The target is a ParE-like toxin domain-containing protein; the sequence shown may be one domain of it.

Target sequence: MESRTTHSFRSAFAALPQEIQIRAQRAYHLFREDPGHPSLRFKKVAGLEKLYSVRIGLGYRALGVLEGSTIIWFWIGSHADYDRLI

Starting design, an antibody Fv with each chain numbered sequentially from its own first residue: VH: EVQLVESGGGLVQPGGSLRLSCAASGFTFSDYQMNWVRQAPGKGLEWVSYINSGGSSTYYADSVKGRFTISRDNAKNSLYLQMNSLRAEDTAVYYCARILGLLRRLFGKNPNDYWGQGTLVTVSS VL: DIVMTQSPLSLPVTPGEPASISCRSSQSLLNFLGNNELDWYLQKPGQSPQLLIYLASKRASGVPDRFSGSGSGTDFTLKISRVEAEDVGVYYCMQGLGNYTFGQGTRLEIK

A model of the two together, with the target as the first chain:
């Protein structure tokens, strides 16, 4: 599975606390090697077409859209920020 | 089918209190953010308050901050609006509304909002 | 708060003719994904509001294709290609970028 990020993702990432940035980079690396790894909890968001999430830890997550065999990460943020978007 | 039914409206004197309820059915209530929107007689729509799906985050229009409290009971599929220190300008029909967040608009199967029939609150001496 | 300004406020229309309603926001409604968070609602006489258009240009489910939305940033338009008697009511634009705010409403009437 190919993995890409958008400009909006990279902007949101840069605004995160340093600890969360480190965890996000680990999760991104792990995803590229093994998207099925249990710690990622990579899964489709129920009821939402082509939308997937992974856990970053410490109450953060990232969202991506699956286009063919490529996942495009467009958002990263806290669980509270996610609740406003859903 | 999605249904939202408001209740608890009535006549109240200025400075009084009312509690509005909204009974939800036909969808998984605990998955959705909810809103109250009001409409004064002969006037336009005014957003009043928002609550997220879990009930941990709320927002209010400036006109009601400190006087109104939105809450929900997900076990009872119910949304509430506690209205205190009521004023004549709070006279309106109050609607319970399921207005979808951005991700459900973009990636969901059904983009539609659902609104109740409204309940009338009259604040008058 | 983002101020939404509609024009006209009253719109008498002959059945079968087109109608156009304008909505302007005090600031851009583009979100982080490049979508305009502008919705259009219709409130028919004696009824609750119903969603017509979301994200500026997308029709809600069950809305006839004679309704269309356009615009970007701060200027938005709702068009009805051929007005029917059932289209009578008050039309509102609403922004979803911040705490929701509505335009004043446009009353569409058959003349």
């Amino acid at each position: 599975m190919e993995s890409r990020t958008t400009h909006s993702f990279r902007s949101a990432f840069a605004a995160l606390p340093q600890e969360i940035q480190i965890r996000a980079q680990r999760a991104y690396h792990l995803f590229r090697e093994d998207p099925g790894h249990p710690s990622l909890r990579f899964k489709k968001v129920a009821g939402l077409e082509k939308l997937y999430s992974v856990r970053i830890g410490l109450g953060y997550r990232a969202l991506g859209v699956l286009e063919g065999s490529t996942i495009i990460w467009f958002w990263i943020g806290s669980h509270a920020d996610y609740d406003r978007l859903i | 089918e999605v249904q939202l039914v408001e209740s608890g409206g009535g006549l109240v004197q200025p400075g009084g209190s009312l509690r509005l309820s909204c009974a939800a059915s036909g969808f998984t209530f605990s998955d959705y953010q909810m809103n109250w929107v009001r409409q004064a007689p002969g006037k336009g729509l005014e957003w009043v308050s928002y609550i997220n799906s879990g009930g941990s985050s709320t927002y209010y229009a400036d006109s009601v901050k400190g006087r109104f409290t939105i809450s929900r009971d997900n076990a009872k599929n119910s949304l509430y609006l506690q209205m205190n220190s009521l004023r004549a300008e709070d006279t309106a029909v109050y609607y319970c509304a399921r207005i979808l967040g951005l991700l459900r608009r973009l990636f969901g199967k059904n983009p539609n909002d659902y609104w109740g029939q409204g309940t009338l609150v009259t604040v008058s001496s | 708060d983002i101020v939404m300004t509609q024009s006209p406020l009253s719109l008498p229309v002959t059945p079968g003719e087109p109608a156009s309603i304008s909505c302007r926001s005090s600031q851009s409604l583009l979100n982080f994904l490049g979508n305009n968070e502008l919705d259009w609602y219709l409130q028919k006489p004696g009824q609750s509001p119903q969603l017509l258009i979301y994200l500026a240009s997308k029709r809600a489910s069950g809305v006839p294709d004679r309704f269309s939305g356009s615009g970007s940033g701060t200027d938005f338009t709702l068009k009805i290609s051929r007005v029917e008697a059932e289209d009578v009511g008050v039309y509102y634009c609403m922004q979803g970028l911040g705490n929701y705010t509505f335009g004043q409403g446009t009353r569409l009437e058959i003349k």

Structures and outcomes here are computed, not measured: each change in binding is read from how a structure prediction model rates that mutant's interface.

What happens when heavy CDR-H3 takes three substitutions at once, G101L, L103F and K109S?

Prediction: the mutant comes out far behind the starting design, which stays the working design. In that design, heavy Leu103 packs against target Leu51, Phe74, Leu85 and Ile86 and shares a backbone-to-backbone hydrogen bond with Leu85. Heavy Gly101 only grazes Leu85 and Ile86, and Lys109 has no lasting contact. The mutant gets no trustworthy placement, so its new contacts are unknown. Added bulk at 101 and 103 may be to blame, but the three are not separated.

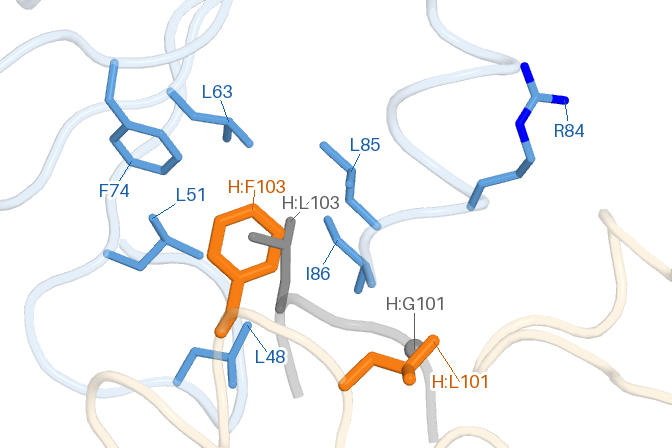
Heavy L103F and G101L near target Leu51, Phe74, Leu85 and Ile86, with the old side chains gray, the new ones orange and the target's residues blue. Throughout, dashed lines are the polar contacts of just the one model drawn; a bond that most other predictions lack is treated as absent in the text.

Next come heavy Q33N in CDR-H1, heavy G108L in CDR-H3 and light N35I in CDR-L1. Does the trio help?

Prediction: it comes out behind, and the working design is unchanged. The side chain of heavy Gln33 hydrogen-bonds to the backbone of target Arg84 and Ile86; Asn33 does so to Asp83 and Ile86 instead. Heavy Leu108 packs on Leu48, where glycine made only slight contact, and light residue 35 touches nothing steadily either way. Heavy Arg104 gains a bond to the backbone of Ala46, but heavy Phe107 loses its backbone bond with Glu49 and its packing on Phe74, which light Leu33 also leaves. These losses may outweigh the gains.

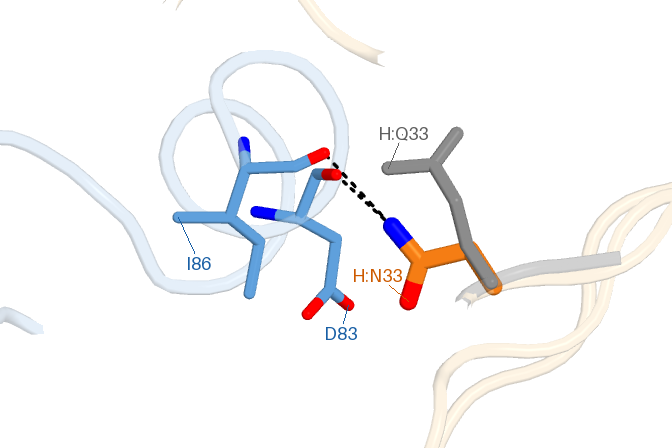
Heavy Q33N beside target Asp83 and Ile86.

Heavy Y50F in CDR-H2 removes a hydroxyl, and heavy L103G in CDR-H3 removes a whole side chain. Can the interface spare both?

Prediction: this mutant falls far behind, so the working design carries on. Tyr50 touches target Asp83 and Arg84 only lightly, whereas Leu103 packs on four apolar residues. No dependable pose emerges for the pair. Losing leucine's apolar bulk is a likely reason, though Y50F is not tested alone.

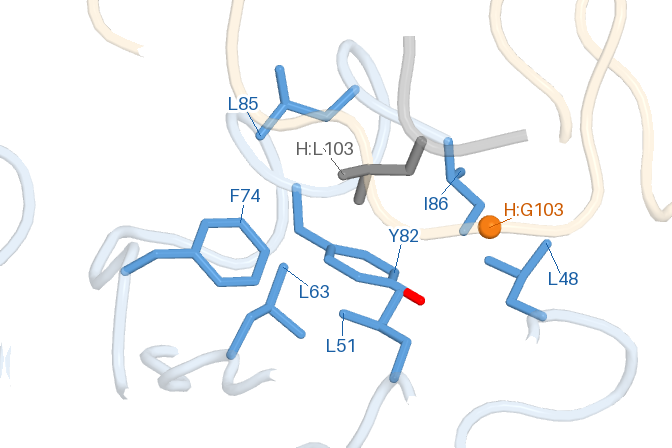
Heavy L103G near target Leu51, Phe74, Leu85 and Ile86.

What does heavy G108L do by itself?

Prediction: it comes out behind, and the working design holds. Leu108 does pack on target Leu48, and heavy Arg104 again reaches the backbone of Ala46. In exchange, heavy Gln33 loses its hydrogen bond to the backbone of Arg84, and Phe107 loses its backbone bond with Glu49. The new side chain's bulk may disturb its neighbors, so one added apolar contact need not pay for itself.

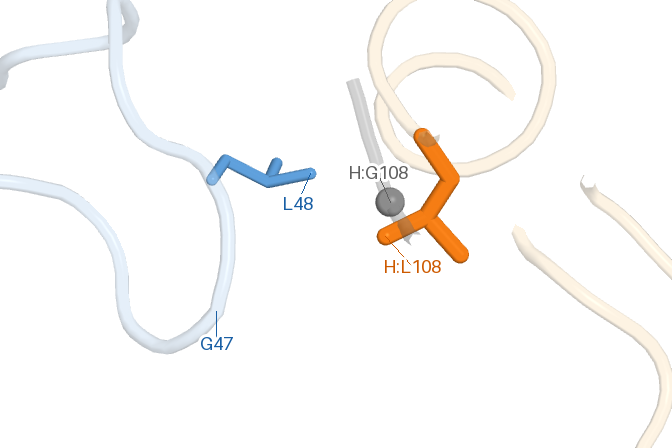
Heavy G108L beside target Gly47 and Leu48.

Two leucines now enter heavy CDR-H3 together, G101L and R104L. Is a greasier loop a better one?

Prediction: the mutant lands far behind and is dropped. Arg104 packs on target Leu48 and Ile86 in the working design, while Gly101 makes only light contact with Leu85 and Ile86. The model cannot place the altered antibody with confidence. Bulk at 101 and the lost charge at 104 are both suspects, and neither is isolated.

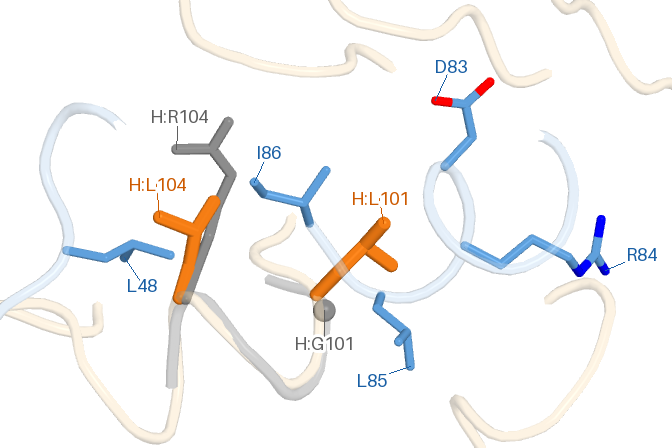
Heavy R104L and G101L near target Leu48, Leu85 and Ile86.

How about heavy L102H and R104L in CDR-H3 combined with light L97Y in CDR-L3?

Prediction: far behind once more, with no change to the working design. Heavy Leu102 packs on target Leu85 and shares a backbone-to-backbone hydrogen bond with it; Arg104 packs on Leu48 and Ile86; light Leu97 has no steady contact. The mutant's pose is too uncertain to read. Swapping apolar leucine for polar histidine may hurt at 102, but the set cannot prove it.

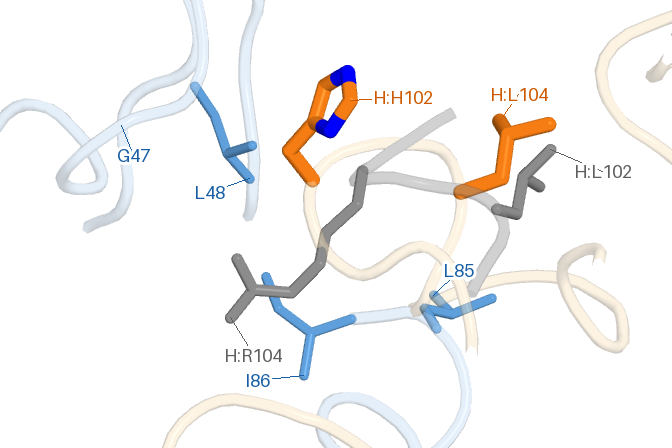
Heavy R104L and L102H near target Leu48, Leu85 and Ile86.

Heavy L102K tests that same position alone. Does a long, charged side chain serve there?

Prediction: it comes out far behind, leaving the working design in place. Yet Lys102 keeps both the packing on target Leu85 and the backbone bond with it, and the only listed loss is Phe107's packing on Phe74. The contacts alone don't account for so large a drop; a positive charge beside apolar Leu85 may be the cost.

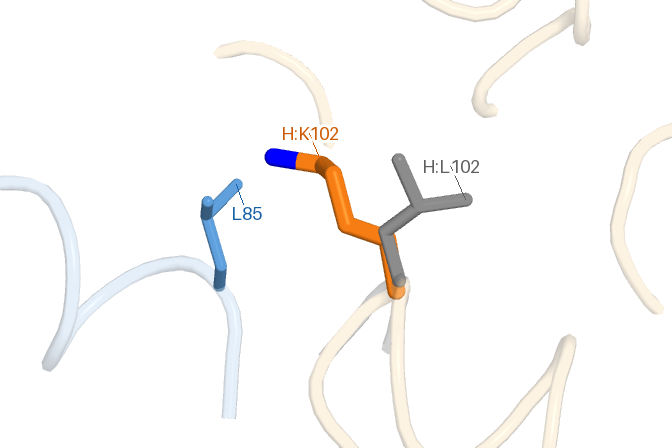
Heavy L102K beside target Leu85.

Heavy N52S shortens a polar side chain in CDR-H2. Gain or loss?

Prediction: the mutant comes out ahead and becomes the working design. Asn52 barely meets target Asp83, while Ser52 packs on it. Phe107 gives up its packing on Phe74, so the gain is not free. A small, uncharged polar side chain may simply suit the space beside Asp83.

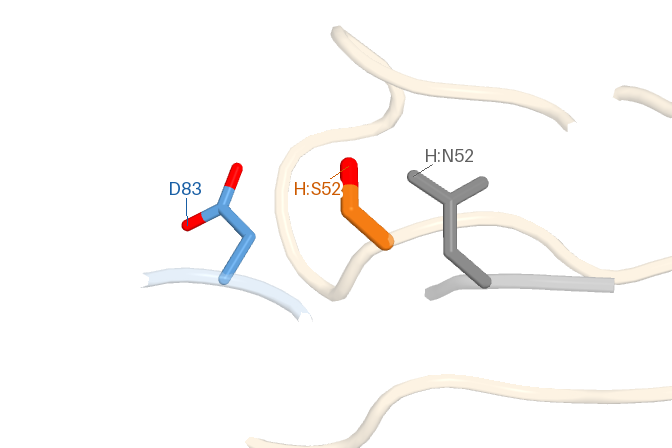
Heavy N52S beside target Asp83.

On this new working design, heavy Q33M in CDR-H1 joins heavy L103W in CDR-H3. Does more apolar surface pay?

Prediction: no, the mutant is far behind, and the working design stays. Trp103 packs on target Leu63, Phe74, Trp75, Tyr82, Leu85 and Ile86 and keeps the backbone bond with Leu85, but leaves Leu51. Gln33's side-chain bonds to the backbone of Asp83, Arg84 and Ile86 vanish, since Met33 makes only slight contact. Tyr50 gains a bond to Asp83's backbone and Phe107 regains Phe74, while light Phe32 loses Leu85. Tryptophan's size may be too much despite its contacts, but the pair is not separated.

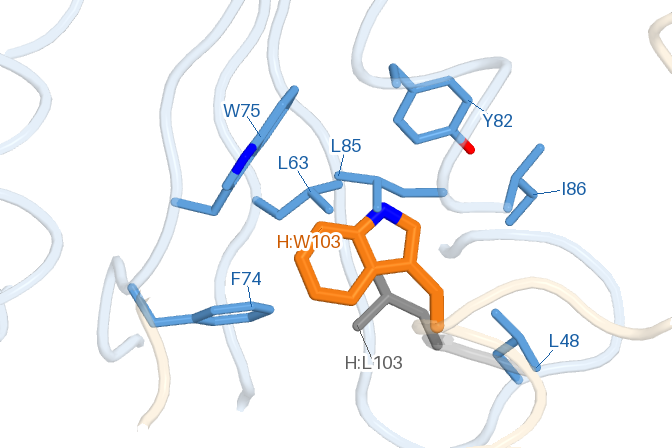
Heavy L103W near target Leu63, Phe74, Trp75, Tyr82, Leu85 and Ile86.

Light F32Y adds a single hydroxyl in CDR-L1. Does it matter?

Prediction: it matters greatly, as the mutant comes out far behind and is not kept. Phe32 packs on target Phe74, Trp75 and Leu85; Tyr32 retains only Trp75. The added polarity probably sits poorly in this apolar patch.

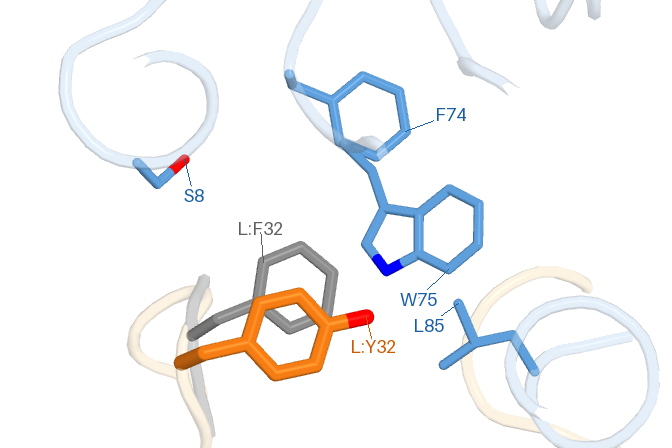
Light F32Y near target Phe74, Trp75 and Leu85.

Could heavy L103H, alone in CDR-H3, keep the loop in place?

Prediction: the mutant comes out far behind, so the working design is untouched. Leu103 packs on target Leu51, Phe74 and Leu85 and shares its backbone bond with Leu85. With histidine, no convincing pose appears. Histidine's polarity is a plausible mismatch for such apolar neighbors.

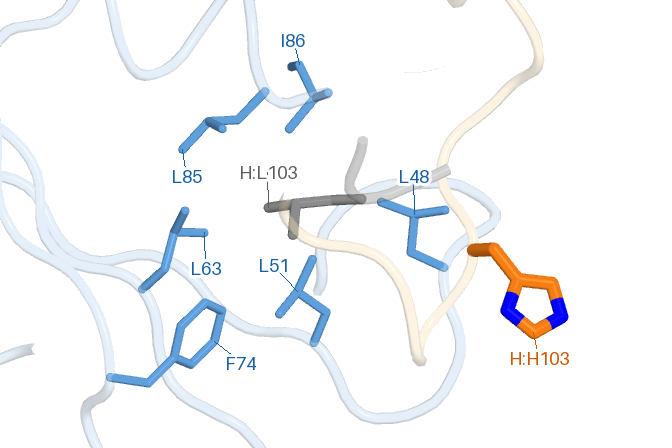
Heavy L103H near target Leu51, Phe74 and Leu85.

Three loops change together: heavy S57T in CDR-H2, heavy G101S in CDR-H3 and light Y100P in CDR-L3. Where does this lead?

Prediction: ahead, and this mutant is the new working design. Thr57 packs on target Ala80 and Asp83 and hydrogen-bonds to Asp83, where serine made slight contact. Ser101's side chain bonds to the backbone of Leu85 and Ile86 and packs on both. Light residue 100 has no steady contact before or after. Elsewhere, heavy Tyr50 bonds to Asp83's backbone, Ser52 to Asp83 and light Asn99 to Arg84, while Gln33 loses its bonds to Arg84 and Ile86, and Leu102 its backbone bond with Leu85. The new polar contacts may explain the gain, which belongs to the set.

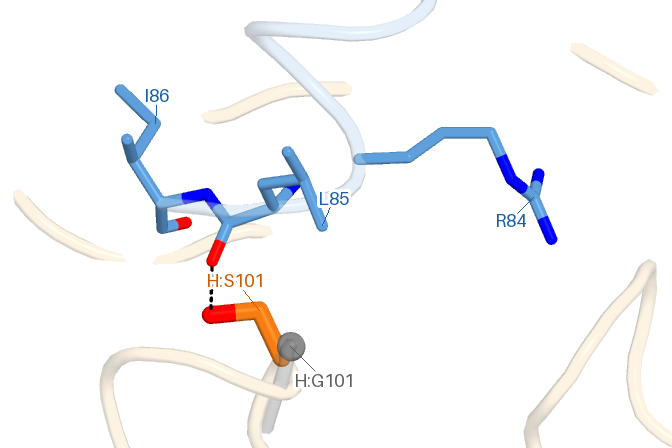
Heavy G101S beside target Arg84, Leu85 and Ile86.

Heavy T57S undoes one of those three. How much is missed?

Prediction: almost nothing; the mutant comes out level, and the working design stays. Ser57 keeps the hydrogen bond to target Asp83 but drops the packing on Ala80 and Asp83, and Ser52 loses its own bond to Asp83. The hydroxyl that both side chains carry may be what counts here.

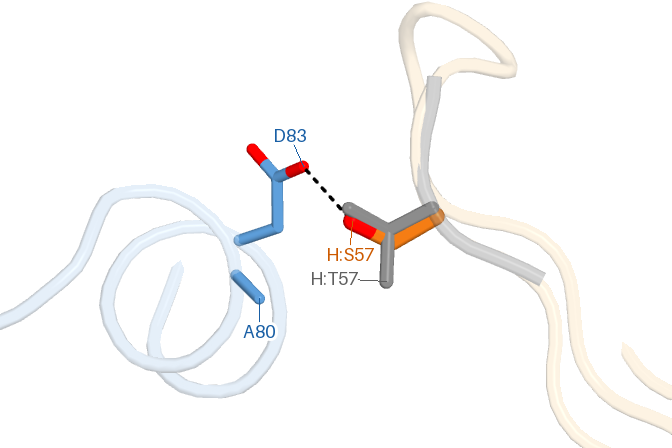
Heavy T57S beside target Ala80 and Asp83.

What if heavy R104Y in CDR-H3 meets light F32S in CDR-L1 and light N99L in CDR-L3?

Prediction: the mutant comes out far behind and is set aside. Heavy Tyr104 keeps the bond to target Ala46's backbone and the packing on Leu48, and adds Ile86. Light Ser32, however, abandons Phe74, Trp75 and Leu85 for a slight touch on Ser8, and Leu99 loses the hydrogen bond to Arg84. Heavy Ser52 also loses its bond to Asp83, and Thr57 its packing on Ala80. Losing the aromatic ring at light 32 is a likely contributor, though not isolated.

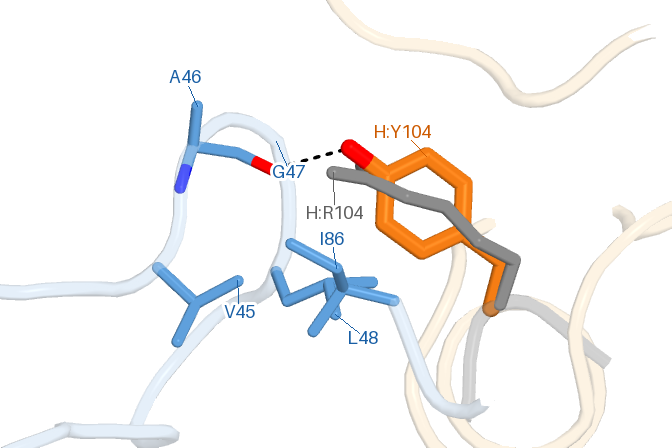
Heavy R104Y near target Ala46, Leu48 and Ile86.

Heavy D31Y in CDR-H1 and heavy L103M in CDR-H3 arrive as a pair. Better or worse?

Prediction: the mutant comes out ahead and becomes the working design. Tyr31 packs on target Ala46 and Gly47, which aspartate only brushed. Met103 holds Leu51, Phe74, Leu85 and the backbone bond with Leu85, and adds Leu63 and Ile86. Wider apolar contact fits the result, without showing which substitution matters more.

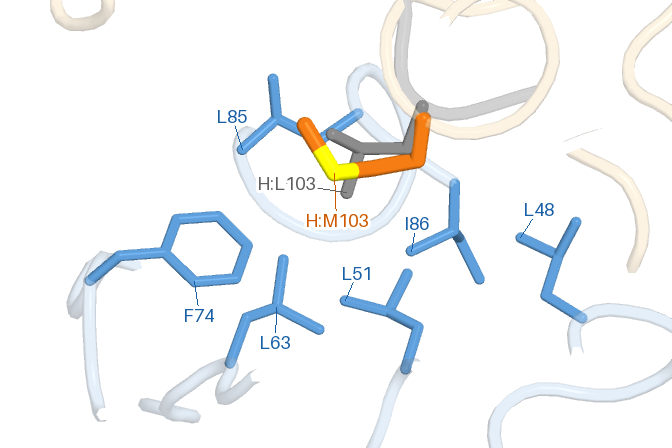
Heavy L103M near target Leu51, Leu63, Phe74, Leu85 and Ile86.

Can heavy L102N replace an apolar side chain with a small polar one in CDR-H3?

Prediction: it comes out behind, and the working design remains. Leu102 packs on target Leu85, but Asn102 scarcely meets it. Gln33 gains bonds to the backbone of Asp83 and Arg84, while Met103 loses Leu63 and Arg104 its bond to Ile86's backbone. Asparagine's polarity probably suits Leu85 poorly.

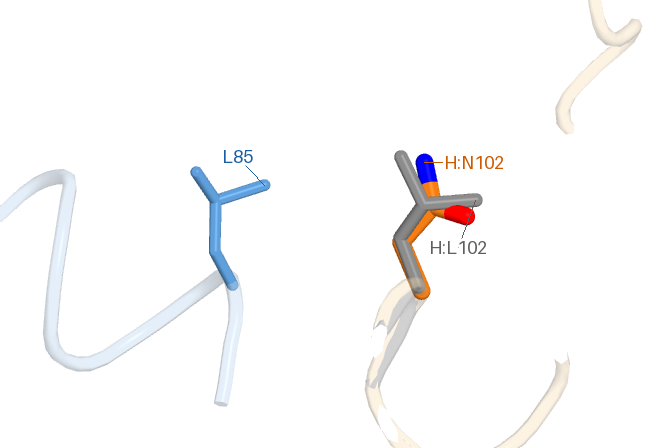
Heavy L102N beside target Leu85.

Heavy Y31S in CDR-H1 is joined by heavy S52E and Y59I in CDR-H2. What does the model make of them?

Prediction: the mutant comes out behind, and the working design is kept. Ser31 loses the packing on target Ala46 and Gly47. Glu52 still packs on Asp83, but sets like charges close together. Ile59 packs on Arg84 just as tyrosine did. Tyr50, Ser56 and Thr57 all lose hydrogen bonds to Asp83, while Phe107 regains Phe74. Charge repulsion may contribute, but the three are not separated.

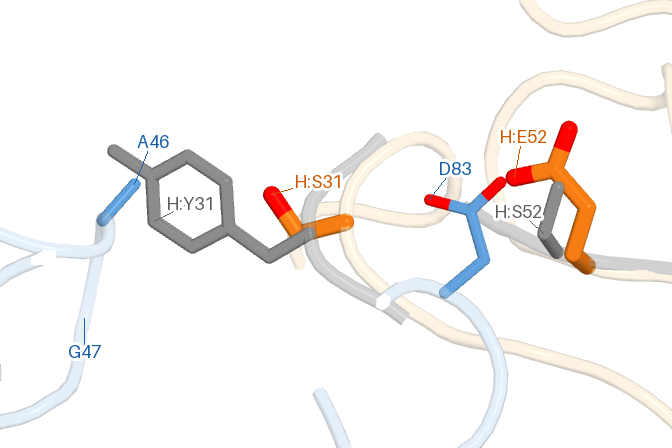
Heavy S52E and Y31S near target Ala46, Gly47 and Asp83.

The overall best is therefore the working design with heavy D31Y, N52S, S57T, G101S and L103M and light Y100P, which comes out far ahead of the start in the prediction. Whether it truly binds is unknown.

Final design: VH: EVQLVESGGGLVQPGGSLRLSCAASGFTFSYYQMNWVRQAPGKGLEWVSYISSGGSTTYYADSVKGRFTISRDNAKNSLYLQMNSLRAEDTAVYYCARILSLMRRLFGKNPNDYWGQGTLVTVSS VL: DIVMTQSPLSLPVTPGEPASISCRSSQSLLNFLGNNELDWYLQKPGQSPQLLIYLASKRASGVPDRFSGSGSGTDFTLKISRVEAEDVGVYYCMQGLGNPTFGQGTRLEIK

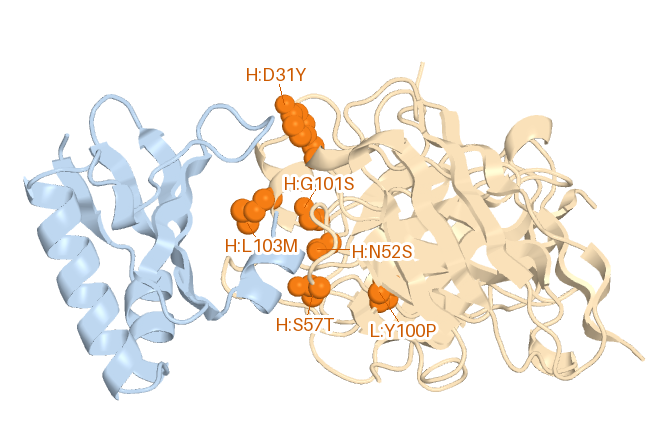
The whole final complex, with the target pale blue, the binder pale orange and the side chains that differ from the start shown as orange spheres.

What does this target want from a binder? The predictions favor an apolar core around target Leu51, Leu63, Phe74, Trp75, Leu85 and Ile86. Heavy 103 needs a flexible apolar side chain, leucine or methionine; histidine alone fails there, and glycine, phenylalanine and tryptophan fail in company. Heavy 102 favors leucine over lysine or asparagine, and light 32 favors phenylalanine, since even tyrosine costs much. Heavy 108 is better left as glycine.

Around Asp83, the predictions favor small hydroxyl side chains at heavy 52, 56 and 57, with serine and threonine equivalent at 57; a negative charge at 52 looks unwise, though it was tried only in a group. Tyrosine at heavy 31 and serine at heavy 101 appear in gains, but always with partners, and leucine at 101 appears only in failures. Arginine at heavy 104 looks worth keeping for its contacts with Ala46, Leu48 and Ile86, though no replacement was tested alone. Above all, avoid polar or charged side chains against the apolar core, and don't assume that more contacts mean a better design.